# Mutational analysis of a nanobody modelled against an archaeal PIN domain protein

The target is a putative nucleic acid-binding protein from Archaeoglobaceae that contains a PIN domain. Its site is largely helical, mixing hydrophobic and charged side chains around a short loop. The binder is a 126-residue nanobody. All structures here are computed, and every outcome is judged from those models rather than measured.

Target sequence: MSRVLIDSSLLIEYFKGNPKAVEIFENLKTSPVALLINPIVFSEVSYLFLRYSTKKSRFDFTPEVVKSSKIETLFVLLNSFGILDLTKEIVILAENIMVKYGLLPNDALILATCKFYGIKYLISLDGDFKEPCVKEGIELIESAEKLKLIE

Starting nanobody: EVQLLESGGGLVQAGDSLRLSCAASGRTNSTLAMGWFRQAPGKEREFVAAIGLLGDYAYYADSVKGRFTISRDNAKNTVYLQMNSLKPEDTAIYYCAARDVSLAGKVPREEGYNYWGQGTQVTVSS

Predicted structure:
Amino acid sequence: MSRVLIDSSLLIEYFKGNPKAVEIFENLKTSPVALLINPIVFSEVSYLFLRYSTKKSRFDFTPEVVKSSKIETLFVLLNSFGILDLTKEIVILAENIMVKYGLLPNDALILATCKFYGIKYLISLDGDFKEPCVKEGIELIESAEKLKLIE
Amino acid sequence: EVQLLESGGGLVQAGDSLRLSCAASGRTNSTLAMGWFRQAPGKEREFVAAIGLLGDYAYYADSVKGRFTISRDNAKNTVYLQMNSLKPEDTAIYYCAARDVSLAGKVPREEGYNYWGQGTQVTVSS
């Protein structure tokens, strides 16, 4: 079973209803692939979900706002995902990735997770991954058509 | 289970506006997209509009673009369809539909939705 790492950009655009993200994810649900995230993706997508569902910034996130945010819908989806641990080795890889490609820290940690665990497929709508994925031998999946590249 | 209840239909003249509402109740914490379909007499049910859970993306059939606006109030678990510049060809039963987060399928397709309302009649006279 092939393993794919899911970036927060796919997940948040899916909940927004972006047609591109919806098409990718609906095809993933019927594919024989293991869907994986790391704690960076969990943290990012949870924060963005709170922002978009409540229309508030983090300074306004009270426990009541969080409880009313419909965040459980995100967690229902994530129940089918595996979660990969962050390690010291992944942090060191991410430092090198930041220096090499200028990726922001969270993107660097996501790409570093792929490299550390030997995951060949990253699913993301973030164009900043294009050159780094090519250079690091990771297949960036940004469309439903590219899902057929997963072996 | 999720129940969907449409309201706001009626008889109007061409050029008028109507606002449809669809209230969701039950286990709504797994609903993702909500939308509207319509069925005119003697025709297949067709997609009208849909909106994602977070509300940033709306989908419209070409026949209603620029005239209809879909919106969503998650605090009330309600989706709205503002229908402006109504035409006689908009006459149909309008059905609210919702997609569960676990369902596969395409947003402008009936099979992409697993909860349906009973429908509300909209009639536009010339």

Numbering is sequential along each chain, without an antibody numbering scheme. Each mutant is made from and compared with the template, the best design at that point.

## 1. Arg99Tyr

Binder Arg99, in CDR3, forms a salt bridge with target Glu26. With tyrosine in its place, predicted affinity decreases. The mutant has no reliable pose, but a neutral ring cannot pair with a carboxylate as arginine does, which probably accounts for the loss.

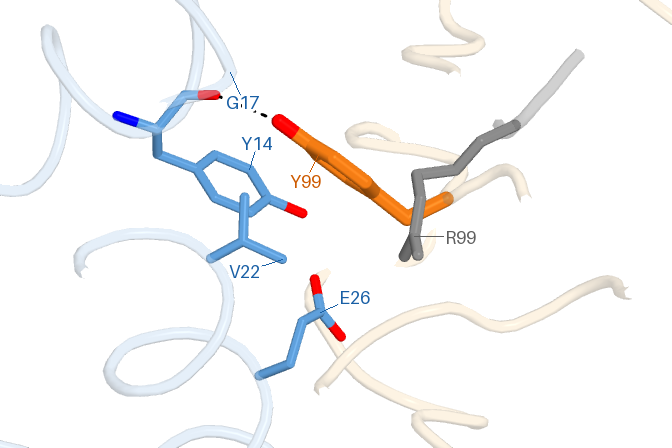
Arg99Tyr near target Tyr14, Gly17, Val22 and Glu26, with the old side chain gray, the new one orange and target residues blue. Dashes in these pictures mark polar contacts in a single prediction; the text goes by what most predictions agree on, which may be fewer bonds.

## 2. Tyr57Arg

In CDR2, binder Tyr57 lies against target Lys16, Gly17 and Asn18, hydrogen bonding to Glu13, Asn18 and the Lys16 backbone. Arginine here is predicted to be damaging. Its binding mode is uncertain, though a flexible, charged chain plausibly covers this loop less well than a flat ring.

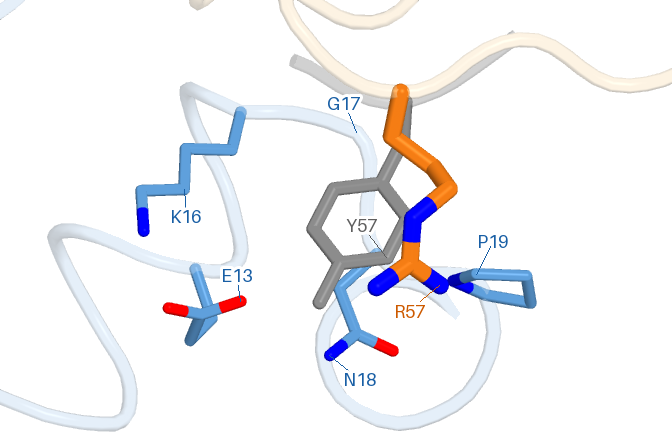
Tyr57Arg, overlaid on the template's pose, beside target Glu13 and Lys16 to Pro19.

## 3. Leu53His

Binder Leu53, also in CDR2, rests on target Phe49 and Thr73 and shares a backbone hydrogen bond with Phe15. The histidine mutant ranks far lower and cannot be placed with confidence. The polar imidazole may offer too little hydrophobic surface to Phe49.

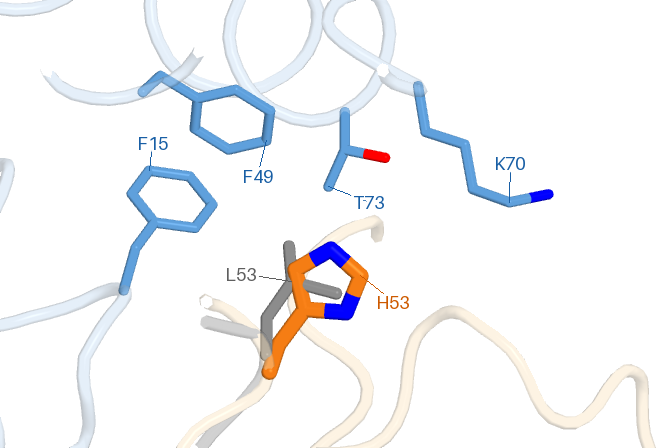
Leu53His with target Phe15, Phe49, Lys70 and Thr73.

## 4. Gly105Ser

This CDR3 mutation replaces a glycine that only grazes target Glu26. It is predicted to be tolerated, with essentially no change in rank, and the template is retained. Serine makes no persistent target contact, suggesting a peripheral position.

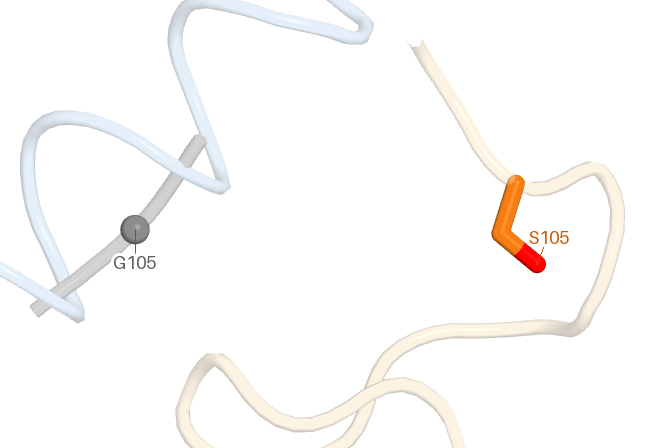
Gly105Ser, with the template overlaid on the mutant's pose and no target residue near enough to draw.

## 5. Leu54Thr

Binder Leu54, in CDR2, nestles among target Ile12, Phe15, Lys16, Phe49, Tyr52 and Ser53, and its backbone bonds to that of Phe15. On mutation to threonine, predicted affinity decreases sharply. No dependable pose emerges; a shorter, more polar side chain would presumably leave this mostly hydrophobic pocket underfilled.

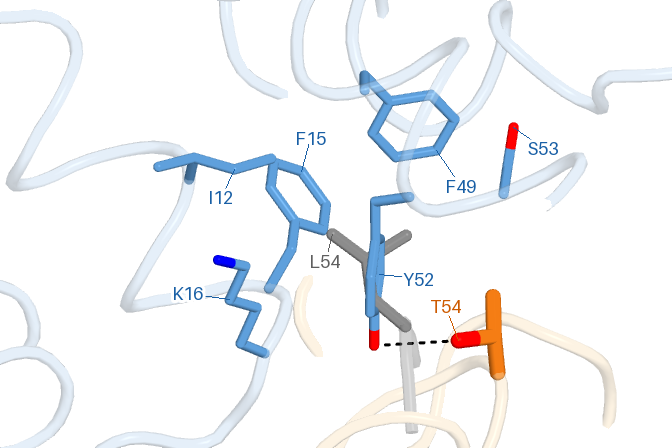
Leu54Thr among target Ile12, Phe15, Lys16, Phe49, Tyr52 and Ser53.

## 6. Tyr57Gln

Glutamine replaces the binder tyrosine that covers the target loop and bonds to Glu13 and Asn18. The mutant underperforms in silico, and its placement is unresolved. Since glutamine can both donate and accept hydrogen bonds, that ability alone seems insufficient without the ring.

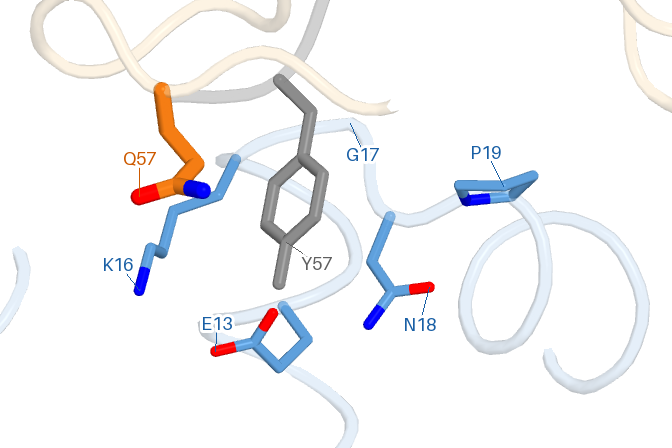
Tyr57Gln beside target Glu13, Lys16, Gly17, Asn18 and Pro19.

## 7. Leu32Asn

In CDR1, binder Leu32 contacts target Tyr14 and Phe15. Asparagine is predicted to be advantageous, and this mutant becomes the template. Asn32 still touches Phe15, while binder Leu103 gains packing against target Phe25, Lys29 and Leu77. The benefit may therefore be indirect, with the change letting CDR3 settle closer to the target.

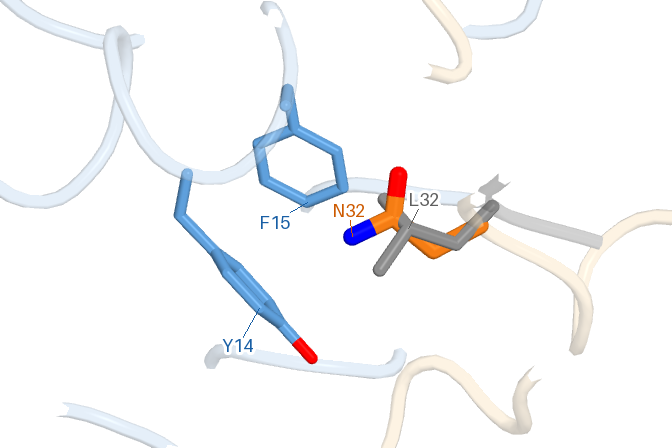
Leu32Asn next to target Tyr14 and Phe15.

## 8. Leu54Trp, Asp56Trp and Ser102Tyr

Binder Leu54 fills its pocket, Asp56 contacts target Tyr52 and forms a salt bridge with Lys16, and Ser102, in CDR3, brushes target Lys29 and Ser80. With all three made aromatic, the mutant ranks far lower and lacks a credible pose. Tryptophan may overfill the pocket, but the mutations' effects cannot be separated.

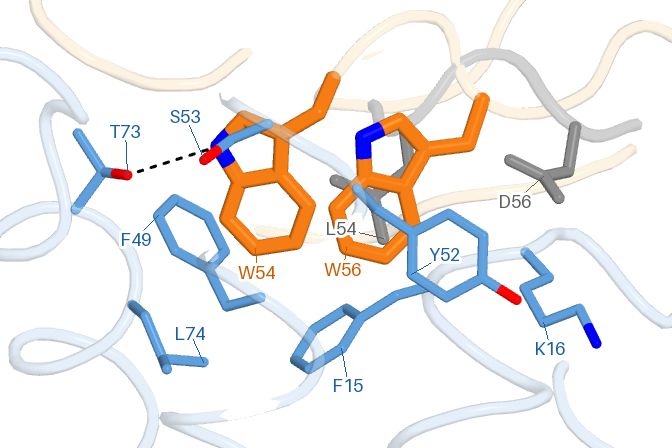
Leu54Trp and Asp56Trp, with target residues including Phe15, Lys16, Phe49 and Tyr52.

## 9. Tyr57Thr

In the present template, binder Tyr57 spans target Lys16 to Pro19 and keeps its hydrogen bonds. Predicted affinity decreases with threonine. Thr57 scarcely reaches Lys16, and new packing between binder Arg99 and target Val22 does not compensate. As with arginine and glutamine, the likely cost is the missing aromatic surface.

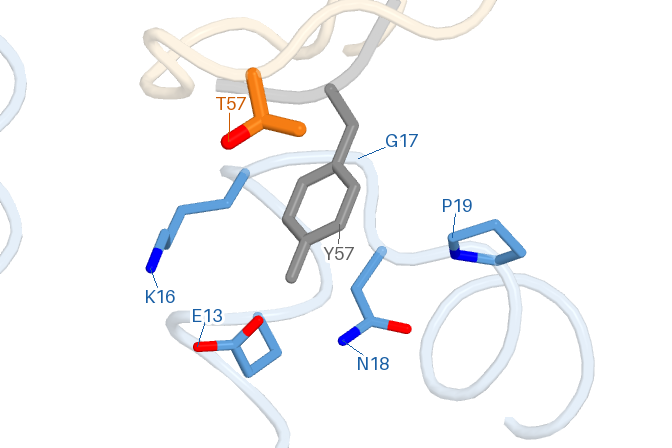
Tyr57Thr alongside target Glu13 and Lys16 to Pro19.

## 10. Leu103Pro

Binder Leu103, in CDR3, lies against target Phe25, Lys29 and Leu77. The proline mutant ranks about level with the template and is not adopted. Pro103 retains only Phe25, but binder Asn29 now packs against target Thr73, and the backbone of binder Val101 bonds to target Tyr14. These gains and losses may roughly cancel.

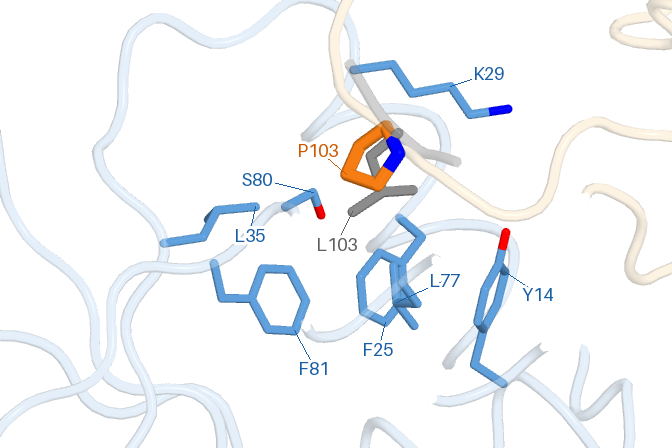
Leu103Pro, with target residues including Phe25, Lys29, Leu35 and Leu77.

## 11. Leu53Tyr, Asp56Tyr and Tyr57Val

Within CDR2, Leu53 contacts target Phe15, Phe49 and Thr73, Asp56 meets target Lys16 and Tyr52, and Tyr57 covers the loop. Mutating them together is predicted to be severely damaging, and no trustworthy pose results. Removing Tyr57 is a plausible contributor given the earlier substitutions, although this mutant does not isolate it.

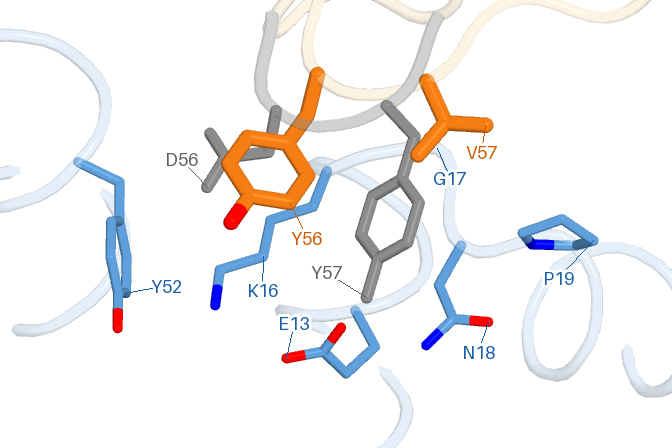
Tyr57Val and Asp56Tyr near target Glu13, Lys16 to Pro19, and Tyr52.

## 12. Leu53Tyr, Asp56Tyr and Leu103Pro

The same mutations of binder Leu53, beside target Phe49, and Asp56, paired with target Lys16, now accompany replacement of Leu103, which touches target Phe25, Lys29 and Leu77. This combination outperforms the template in silico and replaces it.

Binder Tyr53 preserves the leucine's contacts and adds a hydrogen bond to target Thr73. Tyr56 gives up the salt bridge but still lies against target Lys16 and Tyr52, while Pro103 meets target Phe25, Leu35 and Leu77. Elsewhere, binder Asn29 and Asn77 lose hydrogen bonds to the target. Proline alone was neutral, so the tyrosines may supply useful hydrophobic surface, but no single mutation can be credited.

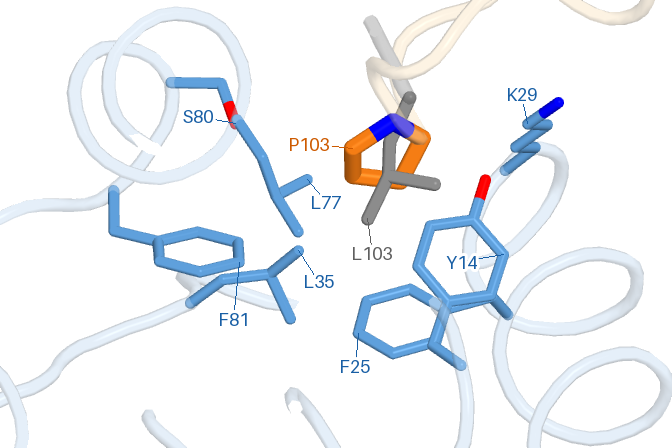
Leu103Pro amid target residues including Tyr14, Phe25, Leu35 and Leu77.

## 13. Gly52Phe

Binder Gly52, in CDR2, makes only glancing contact with target Phe15, Lys16 and Gly17. With phenylalanine, predicted affinity increases, and the mutation is carried forward. The ring packs against target Gly17 and Val22, probably filling space that glycine left empty. Backbone bonding also shifts: binder Tyr53 loses its bond to target Phe15, and Tyr56 gains one to target Lys16.

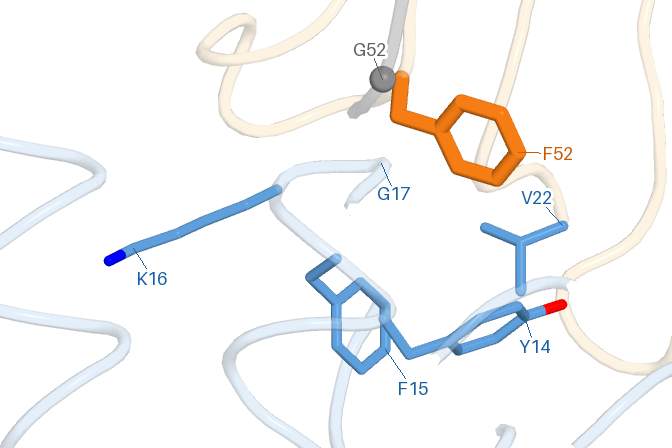
Gly52Phe beside target Tyr14 to Gly17 and Val22.

## 14. Ser102Glu

Binder Ser102 now lightly touches target Tyr14, Leu77 and Ser80. The glutamate mutant underperforms by a wide margin in silico. Glu102 merely skims Leu77, and binder Phe52 gains contact with target Tyr14, changes that do not explain so large a loss. An unpaired charge near hydrophobic surface is one possibility.

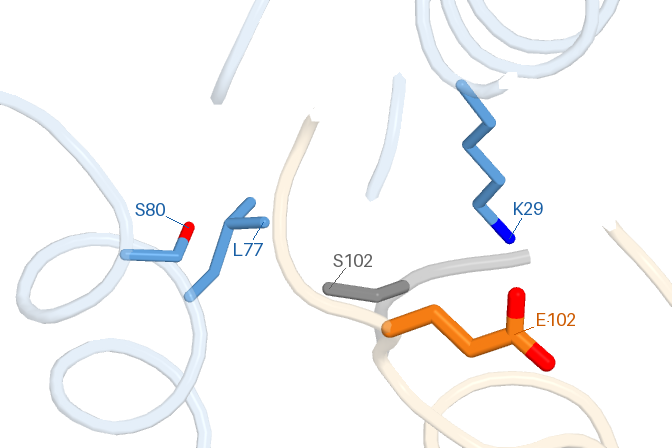
Ser102Glu near target Lys29, Leu77 and Ser80.

## 15. Thr31Ile, Gly55Ile and Ser102Glu

All three binder residues make marginal contacts: Thr31 (CDR1) with target Thr73, Gly55 (CDR2) with Phe15 and Lys16, and Ser102 with Tyr14, Leu77 and Ser80. The mutant ranks far lower, with no well-defined pose. Ser102Glu alone could account for this, so the isoleucines' effects remain unknown.

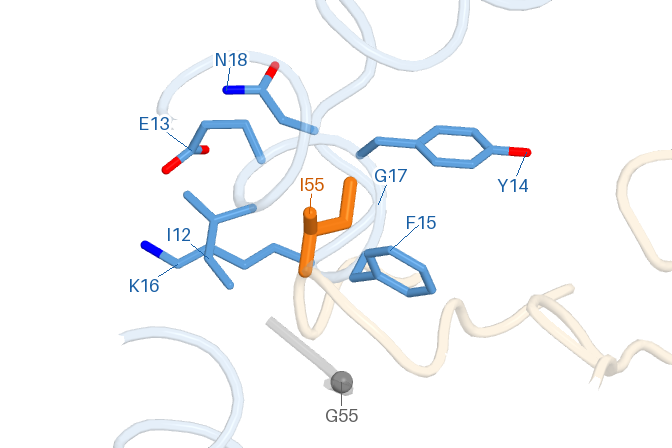
Gly55Ile, overlaid on the template's pose, beside target Ile12 to Asn18.

## The final design and the target's preferences

The best design is mutant 13, carrying Leu32Asn, Gly52Phe, Leu53Tyr, Asp56Tyr and Leu103Pro. It ranks far higher than the starting nanobody, and its interface is predicted with confidence.

Final nanobody: EVQLLESGGGLVQAGDSLRLSCAASGRTNSTNAMGWFRQAPGKEREFVAAIFYLGYYAYYADSVKGRFTISRDNAKNTVYLQMNSLKPEDTAIYYCAARDVSPAGKVPREEGYNYWGQGTQVTVSS

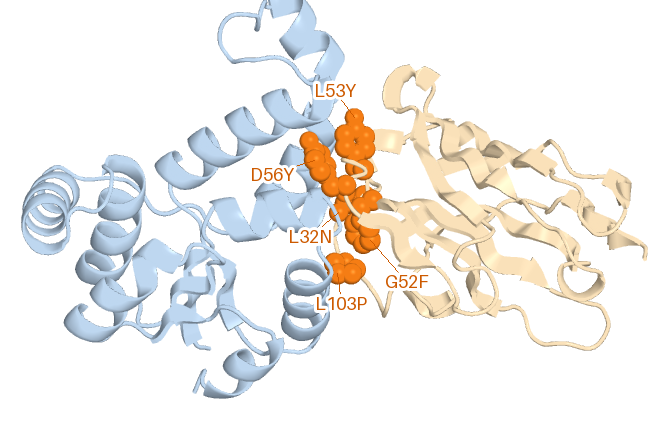
The final complex, with the target pale blue, the binder pale orange and side chains that differ from the start as orange spheres.

The predictions favor an interface built around CDR2. Binder position 54 suits leucine in the pocket by target Ile12, Phe15 and Tyr52, position 57 tyrosine across the Gly17 loop, and position 52 phenylalanine against Gly17 and Val22. Tyrosines at 53 and 56, facing target Phe49 and Lys16, are favored in combination with Pro103. Beyond CDR2, the models prefer arginine at 99 opposite target Glu26 and asparagine over leucine at 32, while Val101 and Pro103 cover hydrophobic surface around target Leu77 and Phe25.

The same predictions argue against threonine at 54, histidine at 53, glutamate at 102, and giving up either the ring at 57 or the charge at 99.